# Substitutions in a minibinder against a YozE family protein

The target is a YozE family protein from Paenibacillus.

Target sequence: MNRYSRSLVVDGVEIPWTFKIWLSNFKKAELPIGSLAVDILRDKNFPDNDSFNEIFEYLQSQTNDPDILETFKLVWNFYQAST

Starting binder sequence: SEERLRRKEEELEELLEEAEEPMRSLIRTELALIRAAREERRNEYILEAMVALFPDNPEAREVAKRVFERYAEEGGGPDEAAARAIRIVEREFQ

In silico complex, binder last:
Amino acid sequence: MNRYSRSLVVDGVEIPWTFKIWLSNFKKAELPIGSLAVDILRDKNFPDNDSFNEIFEYLQSQTNDPDILETFKLVWNFYQAST
Amino acid sequence: SEERLRRKEEELEELLEEAEEPMRSLIRTELALIRAAREERRNEYILEAMVALFPDNPEAREVAKRVFERYAEEGGGPDEAAARAIRIVEREFQ
């Protein structure tokens, strides 16, 4: 099963393009998206895949803050629109 | 503050569970006002977050903003408007 929506080419090798990789491009942003990116990059246990359900379930296990969960849903919508 | 509005909405929803008329009608009126204010703030938040995707391209930010504003009051609301704006900008600015 293909778990990735697109890929990168690095040194002639095609590698998976994931939500985490896409989000890392915004770690310098001062807005909520940048804060989310920084937190995710610091989290060694954050899922390294492209599954909305796996990532959302992980976030629910880590926080009860509805603002974080809503921010993730919003950013995922942006990610899907960009890919 | 968004947190203050959310807390007020939650408080009023709790009061509504036990309230009787005429208090229920008053609570529903206040809830409608708070929900409208939260919807407006959410639209502004989504717009601001969306344009942050294009930090180095002022033209892309302006196009995204115009598309978002045009479609924010249609169909699926601000979430769909943002998705449409992003798709248009990605197509136009590769």

All structures and outcomes here are computed predictions, and none is measured in a laboratory.

## Y45->T

The substitution Y45->T, in binder helix 3, is computed to be unfavorable. The tyrosine lies against target P32 and L74 and hydrogen-bonds to target T71. Threonine retains a hydroxyl but is probably too short to span this surface, and the variant has no reliably predicted binding mode. The starting design remains the running best.

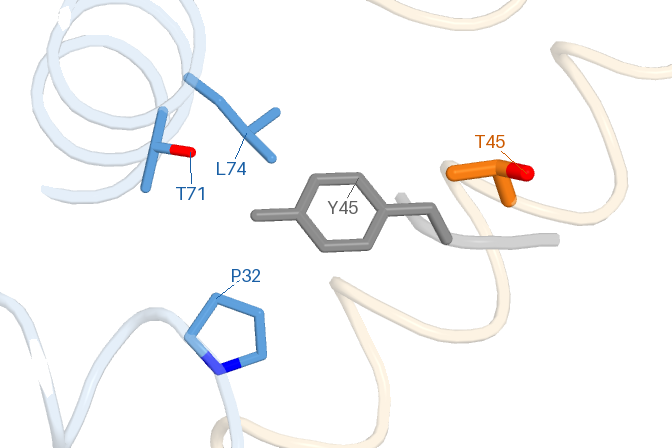
Overlay of Y45->T, with the old side chain in gray, the new one in orange and target P32, T71 and L74 in blue. Dashes in these pictures mark polar contacts in a single prediction; the discussion ignores those that don't recur across predictions.

## E21->M

In the binder loop before helix 2, E21->M is computed to be favorable. Glutamate has no lasting partner, whereas methionine rests against target D39 and R42, plausibly helped by bringing no negative charge near D39. The binder also shifts: its K8 gains salt bridges to target D65 and D67, its Y45 and I46 leave target L74, and Y45 loses its hydrogen bond. The benefit may therefore be partly indirect. M21 is carried forward.

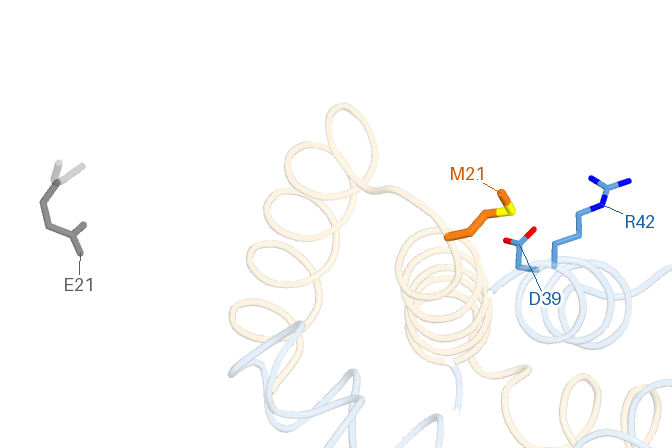
Overlay of E21->M beside target D39 and R42.

## L26->I and Y45->L

Together, L26->I and Y45->L are computed to be strongly unfavorable. L26, in binder helix 2, nestles among target L36, L59, I68, T71 and F72, while binder Y45 touches target P32. The variant cannot be placed with confidence. Isoleucine branches closer to the backbone and may fit this largely nonpolar pocket poorly, but either substitution could be responsible. Neither is kept.

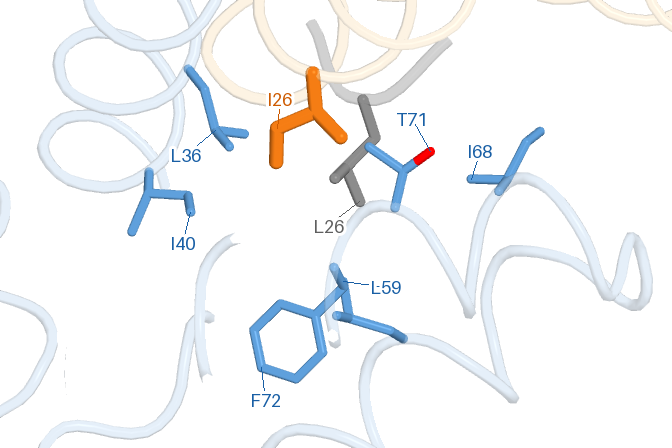
Overlay of L26->I among target L36, I40, L59, I68, T71 and F72.

## S25->N

S25->N, in binder helix 2, is computed to be strongly unfavorable. The serine sits against target L36 and D39, hydrogen-bonding to D39 and to the backbone of target S35. With asparagine, no dependable pose emerges. The longer amide may be hard to accommodate as this particular design sits on the target, and the running best keeps serine.

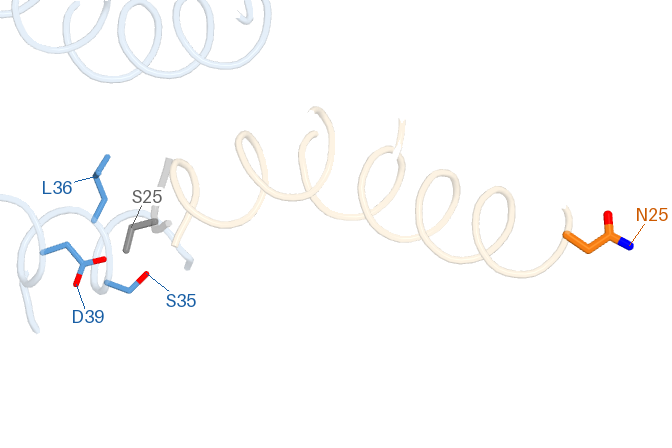
Overlay of S25->N near target S35, L36 and D39.

## R28->N and D79->M

The computed effect of pairing R28->N with D79->M is strongly unfavorable. R28, in binder helix 2, only grazes target P32 and S35, and D79, in binder helix 5, lies against target L74. These modest contacts do not explain why the variant loses a well-defined pose. Both substitutions are dropped.

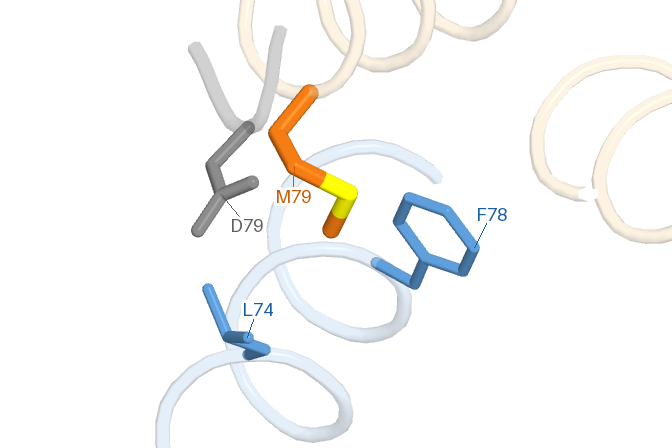
D79->M with target L74 and F78.

## M50->Y

In binder helix 3, M50->Y is computed to be strongly unfavorable. The flexible methionine leans on the ring of target F78, whereas the tyrosine variant has no convincing placement. A rigid, bulky ring probably crowds this site, and M50 stays.

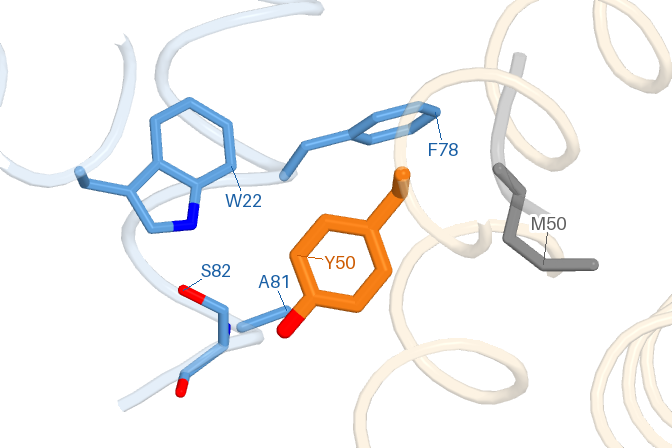
Overlay of M50->Y near target W22, F78, A81 and S82.

## L15->F and M50->V

The variant with L15->F and M50->V is computed to be about neutral. In binder helix 1, L15 brushes target D65 and I68, and phenylalanine brushes only D65. Valine preserves the contact with target F78, suggesting that a smaller nonpolar residue can serve at position 50. Elsewhere, binder R24 loses its salt bridge to target D39, and binder L53 and R87 part from target F78 and A81, respectively. The running best is unchanged.

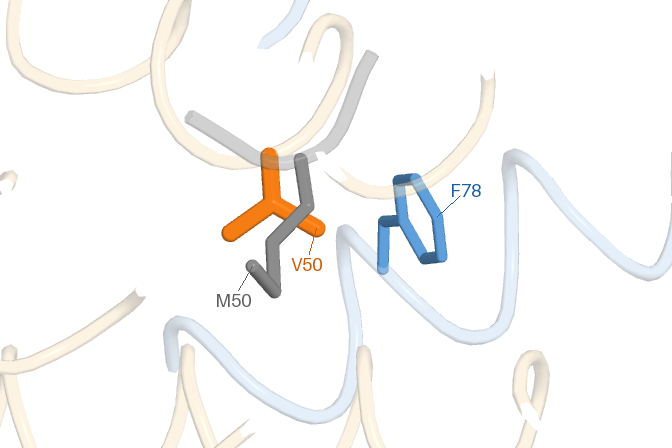
M50->V beside target F78.

## M23->F

M23->F, in binder helix 2, is computed to be unfavorable. Methionine fits against target Q62 and T63, but with phenylalanine the binder's position becomes uncertain. A flexible chain may follow this polar surface more easily than a flat ring can. M23 is retained.

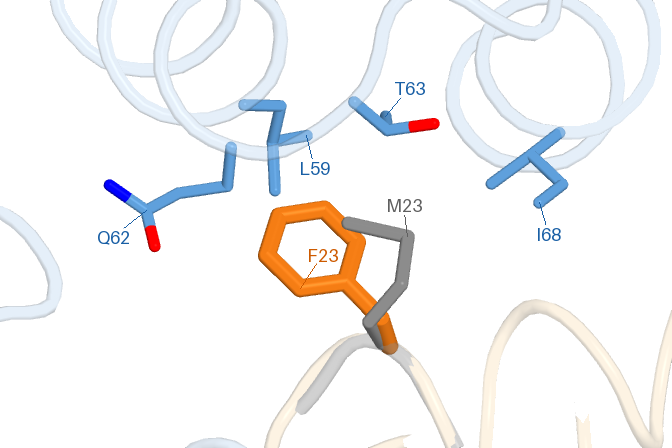
M23->F with target L59, Q62, T63 and I68.

## M50->Y and I86->L

Combining M50->Y with I86->L is computed to be strongly unfavorable. Binder M50 touches target F78, and I86, in binder helix 5, covers target F78, A81 and S82. The variant lacks a reliable pose and is set aside. Because M50->Y alone has a similar effect, the result says little about leucine at position 86.

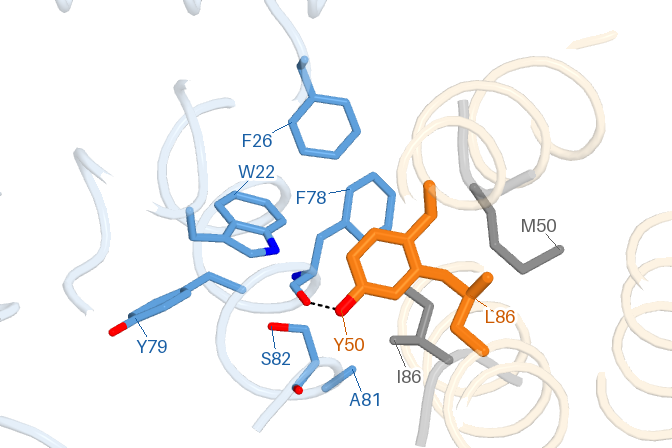
M50->Y and I86->L among target W22, F26, F78, Y79, A81 and S82.

## E30->A and Y45->E

A strongly unfavorable outcome is computed for E30->A with Y45->E. E30, in binder helix 2, hydrogen-bonds to target T71, although it lies near the like charge of target D67. Alanine gives up both the bond and the charge, while glutamate at position 45 replaces a ring that touches target P32. The variant has no clear binding mode, and the two effects cannot be separated. Neither substitution is kept.

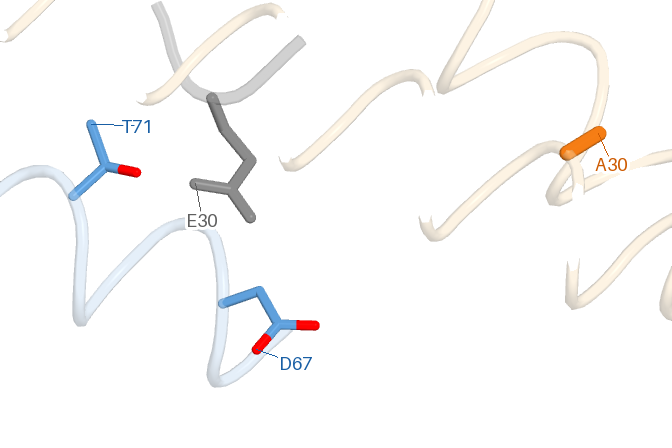
Overlay of E30->A beside target D67 and T71.

## A49->I

A49->I, in binder helix 3, is computed to be favorable. Alanine scarcely reaches target L31 and F78, whereas isoleucine presses against F78, probably filling spare room beside the ring. Binder P22 gains target Y58, and binder E30 moves its hydrogen bond from target T71 to the backbone of target I68. Binder M50 loses its contact with F78, and binder R24 its salt bridge. This variant becomes the running best.

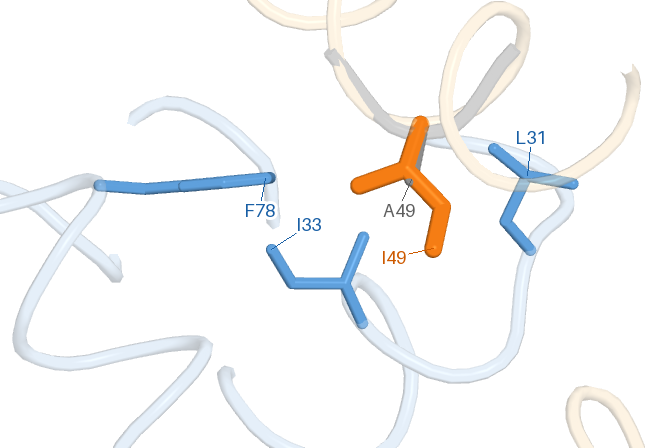
A49->I with target L31, I33 and F78.

## L33->V

Shortening a side chain in binder helix 2 through L33->V is computed to be unfavorable. Leucine lightly touches target T71 and L74, while valine makes no persistent contact. Binder E30 also leaves target I68 and bonds to T71 again. Lost reach, or valine's weaker preference for helices, may account for the cost. L33 stays.

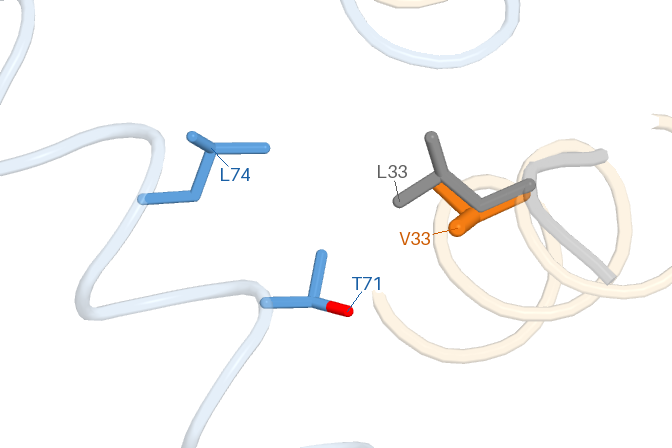
L33->V near target T71 and L74.

## L53->M and A83->M

The pair L53->M and A83->M is computed to be favorable. In binder helix 3, M53 keeps leucine's contacts with target W22 and F26 and adds target F78. In binder helix 5, A83 only skims target F78 and A81, whereas M83 lies against both and against target N77. The pliable methionines appear to enclose F78 more fully, though neither can be credited alone. Both are carried forward.

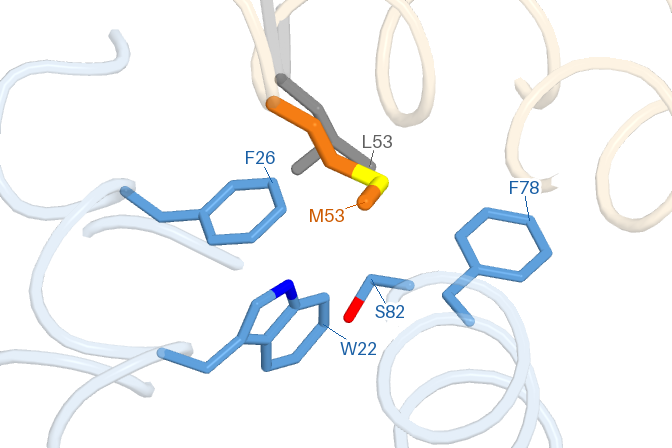
L53->M among target W22, F26, F78 and S82.

## Y45->E

On its own, Y45->E is computed to be strongly unfavorable. In the running best, binder Y45 makes only glancing contact with target L31 and P32, yet the glutamate variant has no trustworthy pose. Those contacts alone do not explain so large an effect. A charge may be poorly tolerated beside these nonpolar residues, or the ring may support the binder's own fold. Y45 is retained.

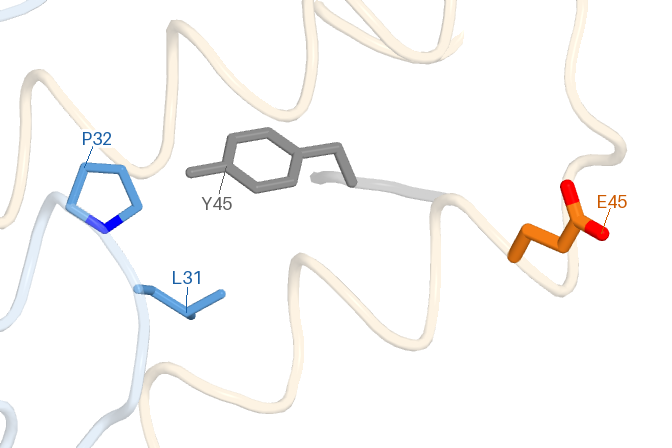
Overlay of Y45->E near target L31 and P32.

## E90->A

E90->A, in binder helix 5, is computed to be essentially neutral. Glutamate and alanine both touch target S82, which suggests that the carboxylate contributes little here. The running best keeps E90.

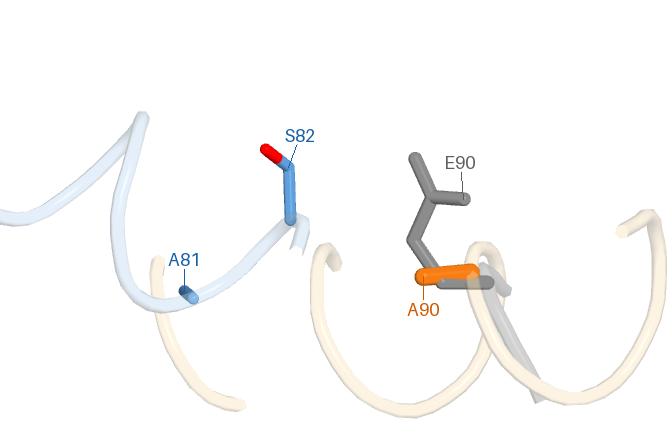
E90->A beside target A81 and S82.

## A32->V

For A32->V, in binder helix 2, the computed effect is strongly unfavorable. Alanine just reaches target P32, and valine makes fuller contact with it. However, binder E48 loses target L31 and binder A52 loses target F26. The added bulk may wedge helix 3 away from the target, so that a local gain costs contact elsewhere. Alanine stays.

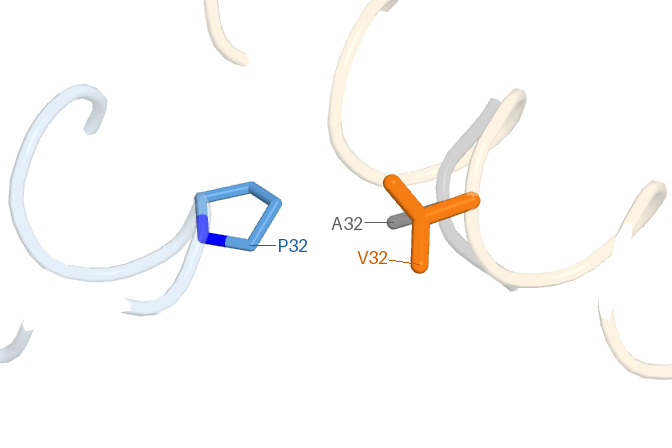
A32->V beside target P32.

## A52->Y

A52->Y, in binder helix 3, is computed to be unfavorable. Tyrosine keeps alanine's contact with target F26, adds target A29 and hydrogen-bonds to the A29 backbone. Binder Y45 gains target P32, but binder E48 loses target L31. The new contacts do not explain the decline, although the large ring may disturb how the helix sits. The substitution is dropped.

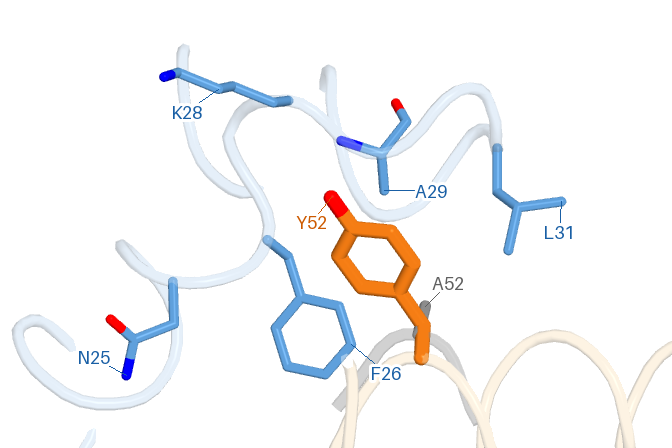
A52->Y with target N25, F26, K28, A29 and L31.

## A52->E

At the same position, A52->E is computed to be unfavorable. Glutamate touches target L31 in place of target F26, and the interface rearranges: among other changes, binder M83 leaves target F78 as binder M50 returns to it. As with tyrosine, binder E48 loses target L31, suggesting that position 52 suits a small side chain. A52 remains.

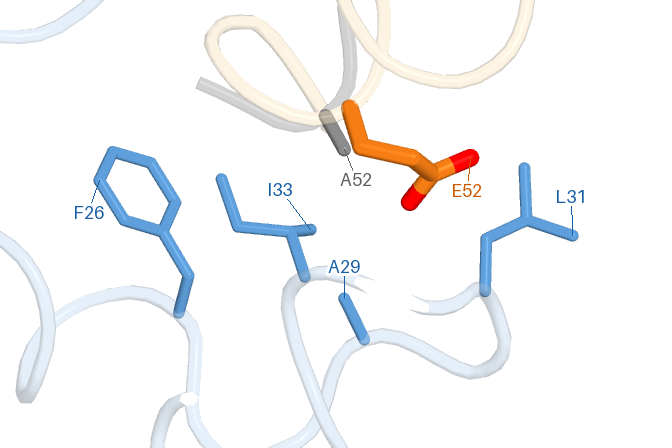
A52->E with target F26, A29, L31 and I33.

## S25->N

Made in a running best that now carries I49, M53 and M83, S25->N is computed to be favorable. Asparagine keeps serine's contacts with target S35 and L36 and its hydrogen bond to target D39, but loses the bond to the S35 backbone. Binder P22 gains target I40, while binder M23 leaves target Q62.

The local contacts do not readily explain the reversal from the earlier result. The intervening substitutions in helices 3 and 5 may seat the binder in a way that accommodates the amide. N25 is carried forward.

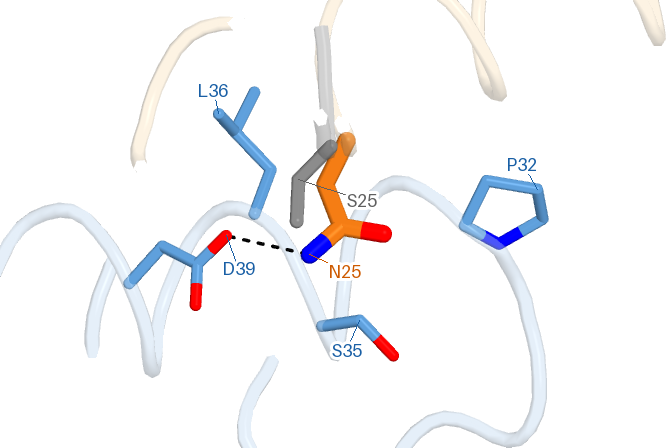
S25->N with target P32, S35, L36 and D39.

## The resulting design

The best design overall carries E21->M, S25->N, A49->I, L53->M and A83->M. Together these are computed to be strongly favorable relative to the start, and the interface is predicted with confidence.

Final binder sequence: SEERLRRKEEELEELLEEAEMPMRNLIRTELALIRAAREERRNEYILEIMVAMFPDNPEAREVAKRVFERYAEEGGGPDEAAMRAIRIVEREFQ

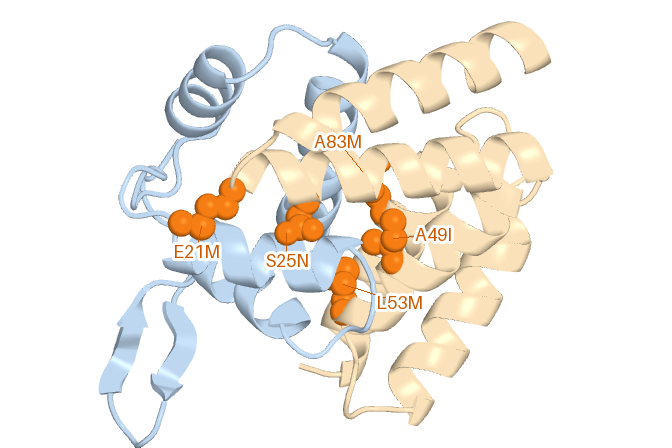
The whole final complex, with the target in pale blue, the binder in pale orange and the side chains that differ from the start as orange spheres.

## What the target wants from a binder

The predictions favor nonpolar side chains fitted around target F78 and the neighboring W22 and F26. Binder I49, M53, M83 and I86 provide this cover from helices 3 and 5, with the two methionines supported only as a pair.

Along binder helix 2, the favored design places L26 in the pocket formed by target L36, I68, T71 and F72, flexible M23 against target T63, and E30 within hydrogen-bonding reach of target T71. Target D39 is met by uncharged M21, a salt bridge from R24 and a hydrogen bond from position 25 of the binder, where the choice between serine and asparagine depends on the rest of the design. Positively charged binder K8 complements target D65 and D67.

The predictions also favor keeping alanine at binder positions 32 and 52, tyrosine at 45 and leucine at 33, even though their contacts are modest. They argue against added bulk at 32 or 52, aromatic rings at 23 or 50, and glutamate at 45. Extra contact appears to help where there is room to fill, and to hurt where it displaces neighboring residues from the target.